# Mutational analysis of a minibinder against Cgi121

Target, KEOPS complex subunit Cgi121 from an unclassified member of the Euryarchaeota: MEDQAAVKSHHIKAWRISIRKGEARRVMSEVVAKAAEDGAQVLVLRSDMVFGLDHLRAAYCHARDAIEGGRGASNSISMETLLYASGERQLGAAIKKMTVDDSTQEMVVAWLGESGLEPALGWTALSDSDPGPDVESLKKFGISEQELRTVAPGREAELILEKVAAVDVLKK

Starting binder, 65 residues: MSRDERLERFAERMARALKEAGVDDIQWVLALVRQAAKADLGIGDDVLDALVRRIEELFEELRRR

In silico complex, binder last:
Amino acid sequence: MEDQAAVKSHHIKAWRISIRKGEARRVMSEVVAKAAEDGAQVLVLRSDMVFGLDHLRAAYCHARDAIEGGRGASNSISMETLLYASGERQLGAAIKKMTVDDSTQEMVVAWLGESGLEPALGWTALSDSDPGPDVESLKKFGISEQELRTVAPGREAELILEKVAAVDVLKK
Amino acid sequence: MSRDERLERFAERMARALKEAGVDDIQWVLALVRQAAKADLGIGDDVLDALVRRIEELFEELRRR
């Protein structure tokens, strides 16, 4: 049987947020506090490592399935979604790839619960109309030049979704 | 094993995992760590805050070795 969380897995909310250098920790702390207050989980991610709402949606669905199937590395939906979104087998590599730091001037906030975060002025909702992935970000994510040659121009995002799906195969 | 011993072992494993994974600054992942601990252990906020502080302490100790 399906619960309401499963029905809403395709409607997770995410925003890109421009911030001043040095402000990332404060913004992250505010968002995390609001999520805790609302009983939700949240991810704060490097903007250049998020390749659209479909990327995050796929990661979330895989994470939910893993937790429900008893195959998750953690019972935390935020930690499992991070693992899948990164395409990494090990959580530490996922964390290093995807999380923000003091130099961050653009981040993505992904809300992983039913309660809504009220976006501040200037936050931009992620949608299917996000710009396609650029090659530099794909390479930082771990897509090789050889892999890039296997897809037609404009279909590079398919490689990201393949990396997300492959996390299950690569986990012991 | 007592609850305190279970919490301490969780903290040791988490700190070690973060250190071995090459995390440079734990401050950027404390929220993720807190969310995982809450989900995995089902503890109240006061205990959770203390646990997160303990994880941070252990992580910093490992960084200095």

The site combines helical surfaces of the target, including M28, V32, M79, L91 and I95, with a strand at Q41–L43 and loops around S74–S76 and T99–D102. The binder lays its second helix across this surface, with further contacts from its first helix and the connecting loop. All structures and effects on binding described here come from computation, with no experiment behind them.

## 1. W28E/A39T

Two mutations are made in the binder's second helix. W28 rests against target A24, R25, M28 and V100–D102, while A39 lies against target N75 and S76. The predicted outcome for binding is a steep decline.

No reliable pose emerges. Glutamate probably covers the tryptophan's patch poorly and brings negative charge near target D101 and D102, although the branched threonine may share the blame.

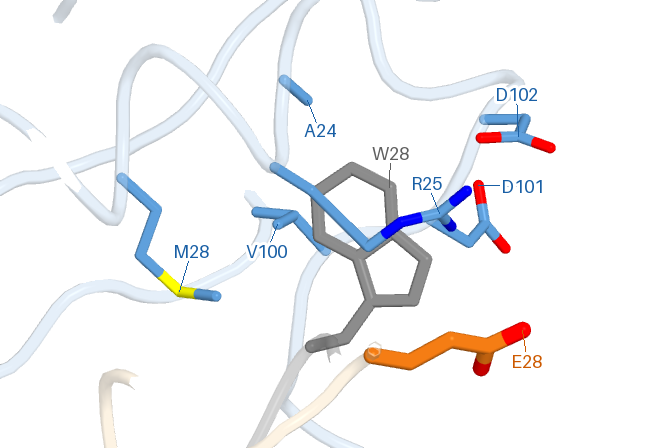
W28E beside target A24, R25, M28 and V100–D102, with the old side chain gray, the new one orange and target residues blue. The close-ups each come from a single predicted structure, whose polar contacts are dashed; the text follows the consensus of the predictions, so the two can differ.

## 2. A39M

Binder A39, next to target N75 and S76, now changes alone, to methionine. The complex is predicted to form less readily.

Again the binder cannot be placed with confidence. Alanine may suit this position because the helix approaches the polar target loop too closely to accommodate a long side chain.

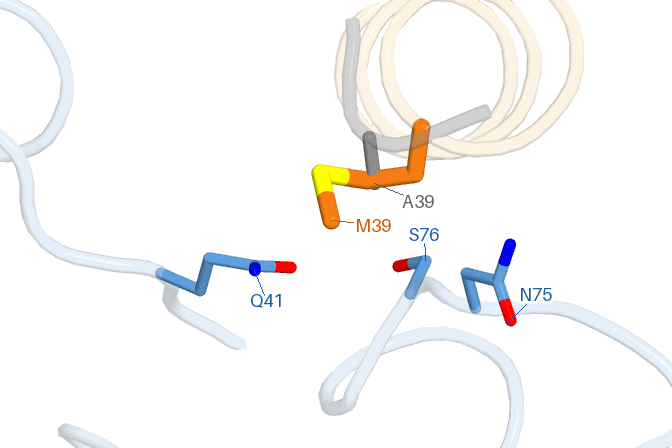
A39M with target Q41, N75 and S76.

## 3. A31G

This mutation removes the methyl group with which binder A31 meets target V32. The computed interface is likely better than that of the starting design, and A31G is carried forward.

Glycine only grazes V32, so the contacts offer no clear explanation. Since glycine usually destabilizes helices, any benefit may come from letting neighboring side chains settle more comfortably.

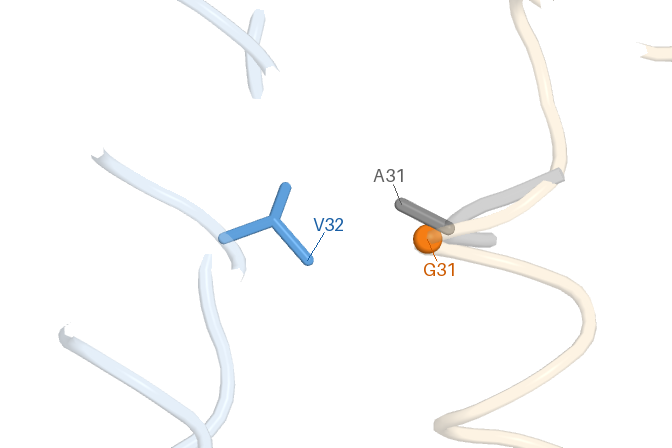
A31G with target V32.

## 4. R13Y

Binder R13, in the first helix, has no persistent contact with the target. With R13Y, the predicted affinity stays about where it was, and the mutation is not retained.

Tyrosine makes no lasting contact either. Exchanging a charge for an aromatic ring presumably matters little when neither engages the target.

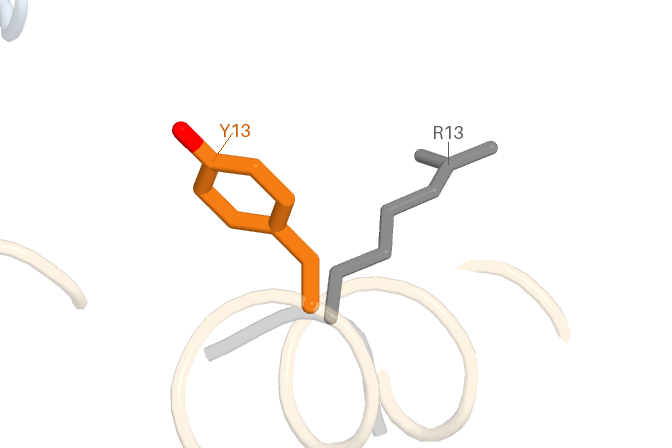
R13Y, with no target residue near enough to be drawn.

## 5. Q35A

Binder Q35 lies against target Q41 and forms hydrogen bonds to S78 and the backbone of V42. It is shortened to alanine, and the predicted result is a decline in binding.

Alanine makes only glancing contact with target Q41, S76 and S78. A new contact between binder V29 and target T99 apparently cannot compensate for losing an amide that links the target's strand to its neighboring helix.

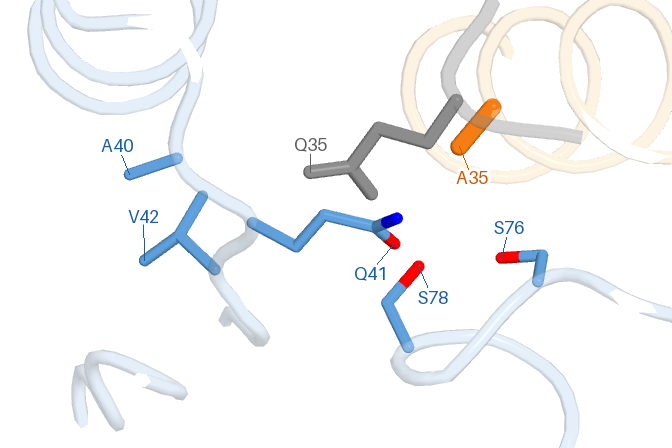
Q35A with target A40, Q41, V42, S76 and S78.

## 6. V33I

Binder V33 sits in the second helix without steadily touching the target. Upon V33I, the complex is expected to form more readily, and this variant becomes the best design so far.

Isoleucine also stays clear of the target, but binder L18 now meets target I95. The effect seems indirect: the extra carbon may adjust how the binder's helices pack together and present their side chains.

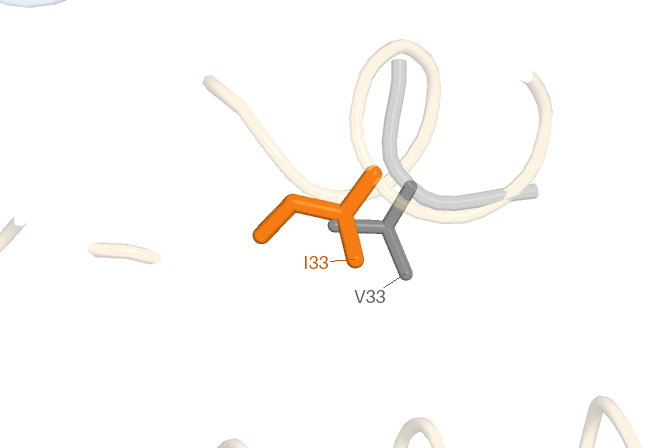
V33I, with no target residue within drawing distance.

## 7. W28F

Phenylalanine replaces binder W28 over target A24, R25, M28 and V100–D102. The computed interface is likely about equal to that of the best design so far, so tryptophan stays.

The smaller ring reaches all the same target residues. This suggests that the patch needs a broad aromatic face, with little dependence on the indole nitrogen.

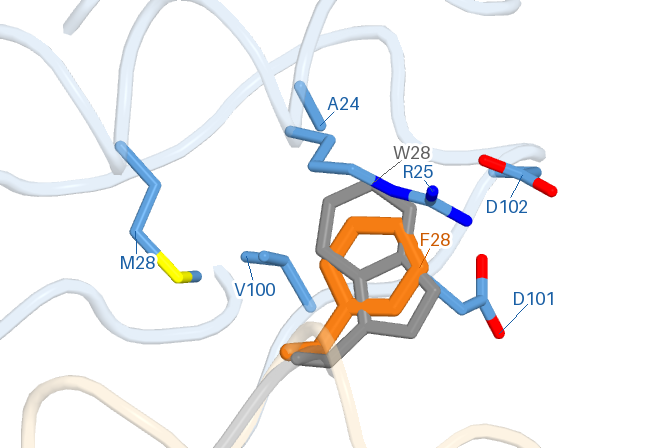
W28F with target A24, R25, M28 and V100–D102.

## 8. R13Y/A17L

These mutations lie one turn apart in the binder's first helix, where R13 makes no regular target contact and A17 just brushes target G92. With the pair, predicted affinity rises, and both are kept.

L17 settles against target L91 and G92, while Y13 lightly touches L91. Glycine leaves room on a helix surface that a leucine can cover. Because R13Y alone was neutral in an earlier background, L17 is the likelier source of the gain, though the two may cooperate.

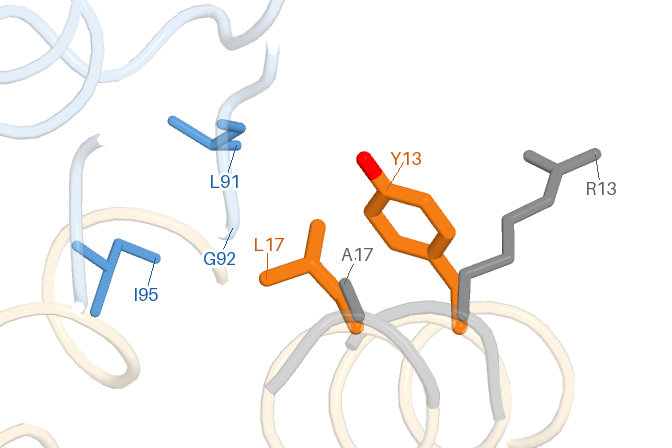
R13Y/A17L with target L91, G92 and I95.

## 9. A21V/D40G

Binder A21 sits against target G92. Binder D40 lies against target S74, hydrogen-bonding to it and to the backbone of N75. Changing them to valine and glycine brings a large predicted decline in binding.

The variant has no dependable pose. Valine could crowd the close approach to G92, while glycine removes the carboxylate that engages the target loop. Their separate contributions cannot be resolved.

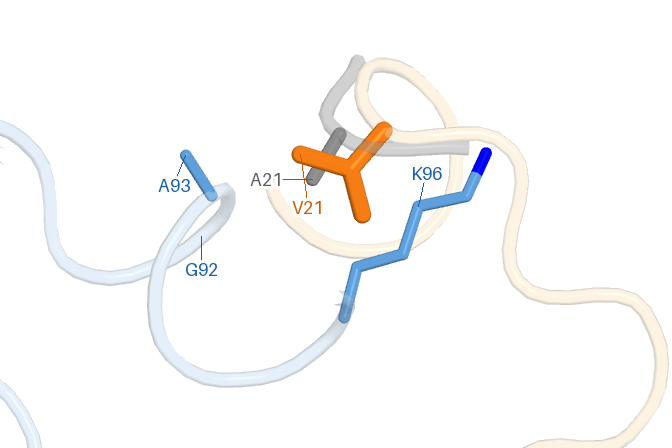
A21V with target G92, A93 and K96.

## 10. L18E

Binder L18, in contact with target I95, becomes glutamate. The complex is predicted to form far less readily.

No convincing arrangement of the two proteins is found. Burying a carboxylate against isoleucine would cost hydration without supplying a polar partner, and it might also disturb the binder's own packing.

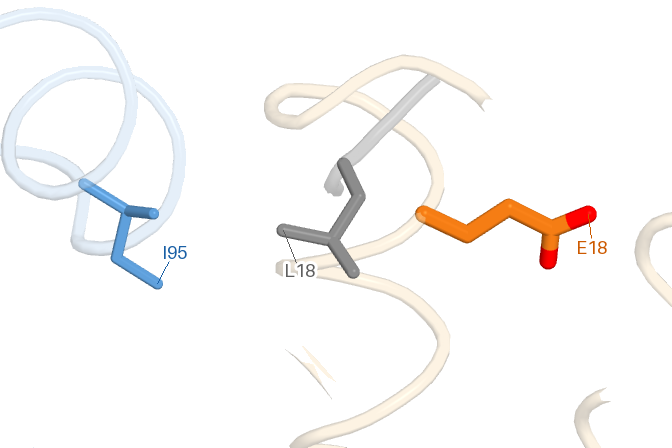
L18E with target I95.

## 11. L17M/L18F

Binder L17 covers target L91 and G92, and L18 meets target I95. With methionine and phenylalanine in their places, the computed interface is likely worse than that of the best design so far.

M17 touches L91 and I95 but leaves G92, while F18 keeps I95. Binder M14 and A21 gain contacts with target M79 and I95, respectively. However, binder V29 loses target I95 and T99, and the backbone hydrogen bond from binder G22 to target K96 disappears. The new shapes appear to shift the fit, though neither can be singled out.

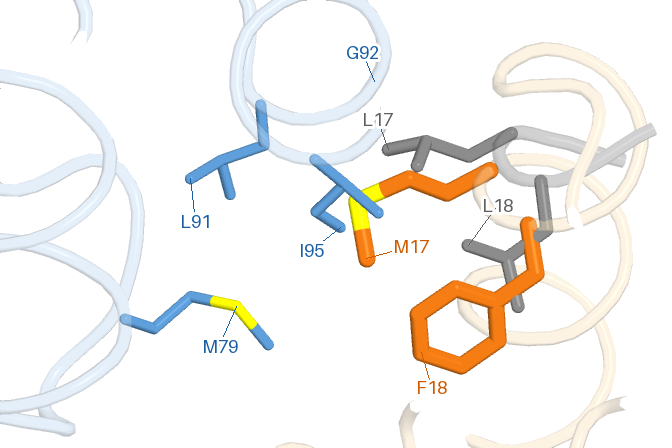
L17M/L18F with target M79, L91, G92 and I95.

## 12. W28D/Q35H

This variant alters binder W28, which spans target A24, R25, M28 and V100–D102, and binder Q35, which hydrogen-bonds to target V42 and S78. With both mutations, the predicted affinity falls sharply.

The pose becomes uncertain. Aspartate, like the earlier glutamate, would replace an aromatic surface with a charge near acidic target residues. Histidine may also fail to reproduce glutamine's hydrogen-bond geometry, so either mutation could be responsible.

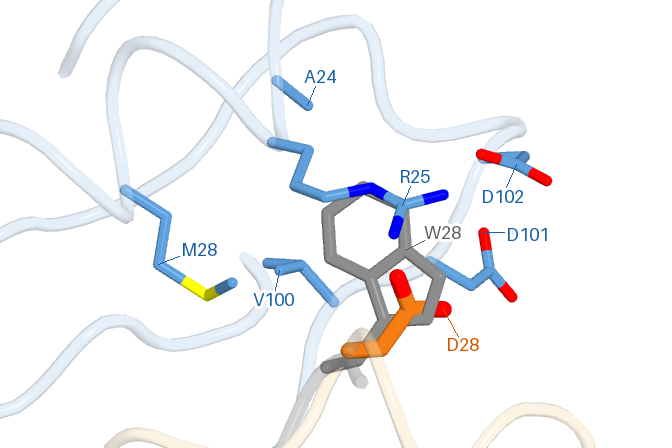
W28D, laid onto the earlier design's pose, with target A24, R25, M28 and V100–D102.

## 13. Y13E/L17A

Binder Y13, which skims target L91, becomes glutamate, and L17, which lies on target L91 and G92, returns to alanine. The expected outcome for binding is a decline.

E13 has no stable contact, and A17 scarcely reaches G92. Uncovering L91 plausibly explains the loss, consistent with variant 8, although the added charge could contribute.

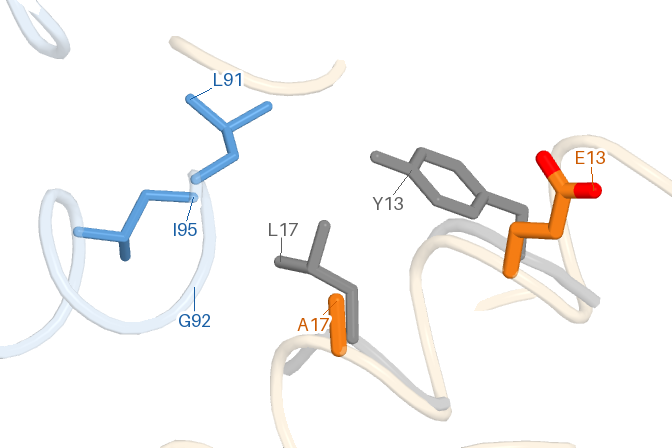
Y13E/L17A with target L91, G92 and I95.

## 14. M14F/V23I

Binder M14, in the first helix, only brushes target M79, and binder V23, in the loop, makes marginal contact with target I95 and K96. Upon M14F/V23I, the modelled complex forms more readily, and both mutations are carried forward.

F14 fits against target M79 and L91, and I23 rests on K96, presumably along the lysine's hydrocarbon stem. Binder V29 loses target T99. Firmer nonpolar packing probably outweighs that loss, but the gain belongs to the pair.

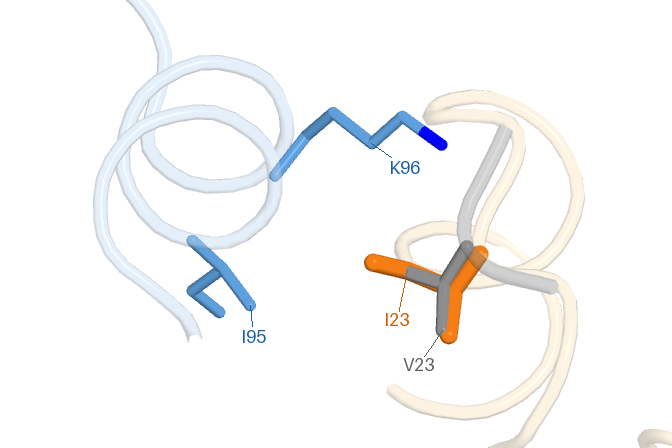
V23I with target I95 and K96.

## 15. V29I/L32I

Binder V29 touches target I95, while binder L32 nestles among target S78, M79, L82 and I95. With isoleucine at both positions, the computed interface is likely poorer than that of the best design so far.

I29 retains I95. I32 keeps M79 and picks up target L43, but loses S78, L82 and I95. Branching nearer the backbone seems to fill this hollow less well, although an effect of V29I cannot be excluded.

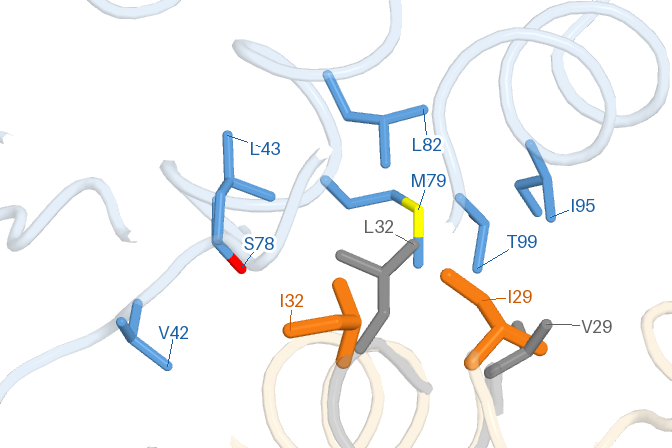
V29I/L32I with target L43, S78, M79, L82, I95 and T99.

## 16. L18I

Binder L18, against target I95, is exchanged for its isomer. With L18I, predicted affinity remains roughly unchanged, and leucine is retained.

Isoleucine preserves the I95 contact, and binder V29 regains target T99. Set beside L18E, this suggests that nonpolar character matters more here than the exact branching.

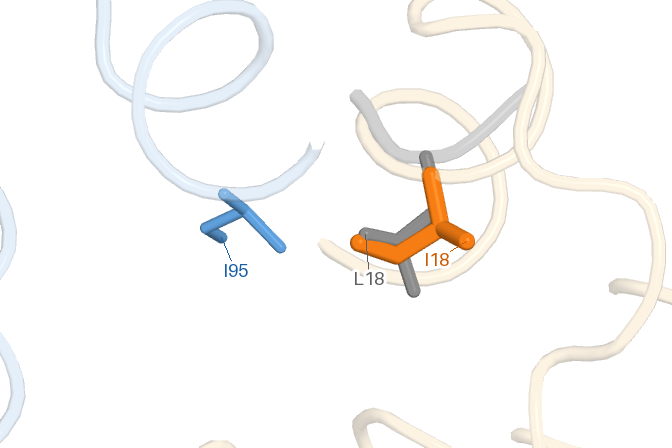
L18I with target I95.

## 17. Q35I

Isoleucine replaces binder Q35, the neighbor of target Q41 and hydrogen-bond partner of V42 and S78. The predicted consequence for binding is a severe decline.

I35 still touches Q41 but forms neither hydrogen bond, and binder D40 no longer lies against target S74. Like alanine, isoleucine lacks the amide. Its bulk may additionally shield polar target groups from water without satisfying them, which would explain the larger penalty.

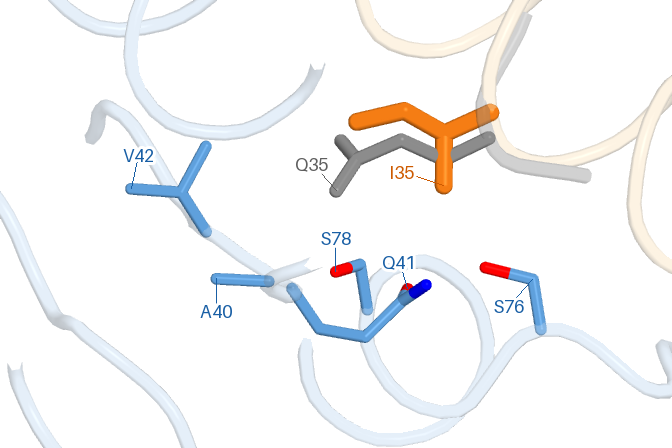
Q35I with target A40, Q41, V42, S76 and S78.

## 18. L17Q

Binder L17, on target L91 and G92, becomes glutamine. The complex is expected to form less readily.

Q17 keeps both contacts and adds a hydrogen bond to the G92 backbone. Binder Y13 meets target L91 more fully, and A21 gains target I95 and K96. However, binder L18 loses I95, I23 loses K96, and the G22 backbone no longer bonds to K96. The added hydrogen bond apparently does not repay the disturbed packing nearby.

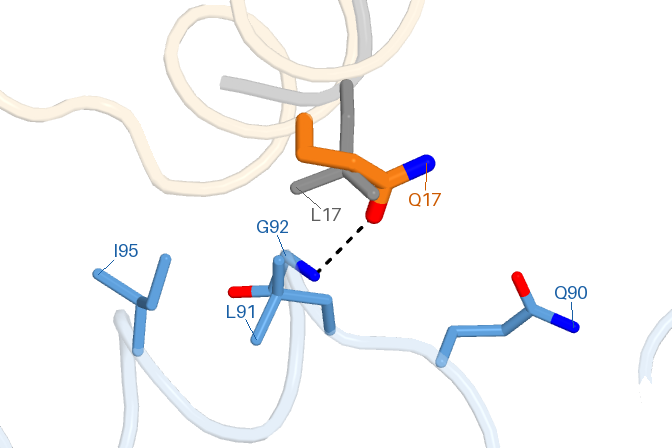
L17Q with target Q90, L91, G92 and I95.

## The best design and the preferences of the target

Variant 14 is the best overall, carrying R13Y/M14F/A17L/V23I/A31G/V33I. Its interface is modelled with confidence, and its predicted binding is far better than that of the starting design.

Final sequence: MSRDERLERFAEYFARLLKEAGIDDIQWVLGLIRQAAKADLGIGDDVLDALVRRIEELFEELRRR

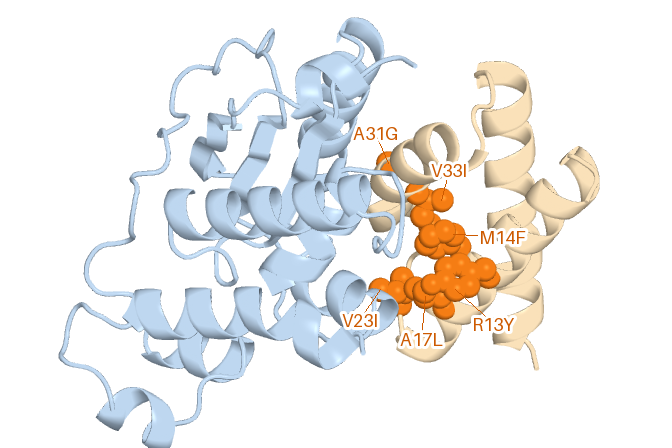
The final complex, with the target pale blue, the binder pale orange and side chains that differ from the start as orange spheres.

The predictions favor a broad nonpolar contact held by precisely placed polar groups. In the binder's second helix, they favor tryptophan or phenylalanine at 28, over target M28 and its neighbors, and glutamine at 35, bonding to target V42 and S78. Leucine at 32, among target M79, L82 and I95, and aspartate at 40, beside target S74 and N75, also appear worth keeping, though each was changed only in a pair. Small residues suit binder positions 31 and 39, and isoleucine at 33 seems to help indirectly.

The first helix and loop extend this interface. Preferred binder residues are leucine at 17 over target L91 and G92, leucine or isoleucine at 18 against target I95, and the combination of F14 and I23, reaching target M79, L91 and K96. The salt bridge from binder D25 to target R25 is present at both start and finish but remains untested.

The predictions argue against acidic residues at binder position 18 and probably 28, loss of the amide at 35, and added bulk at 39 and possibly 21. They also discourage trading leucine at 17 for a polar side chain, even one that gains a hydrogen bond.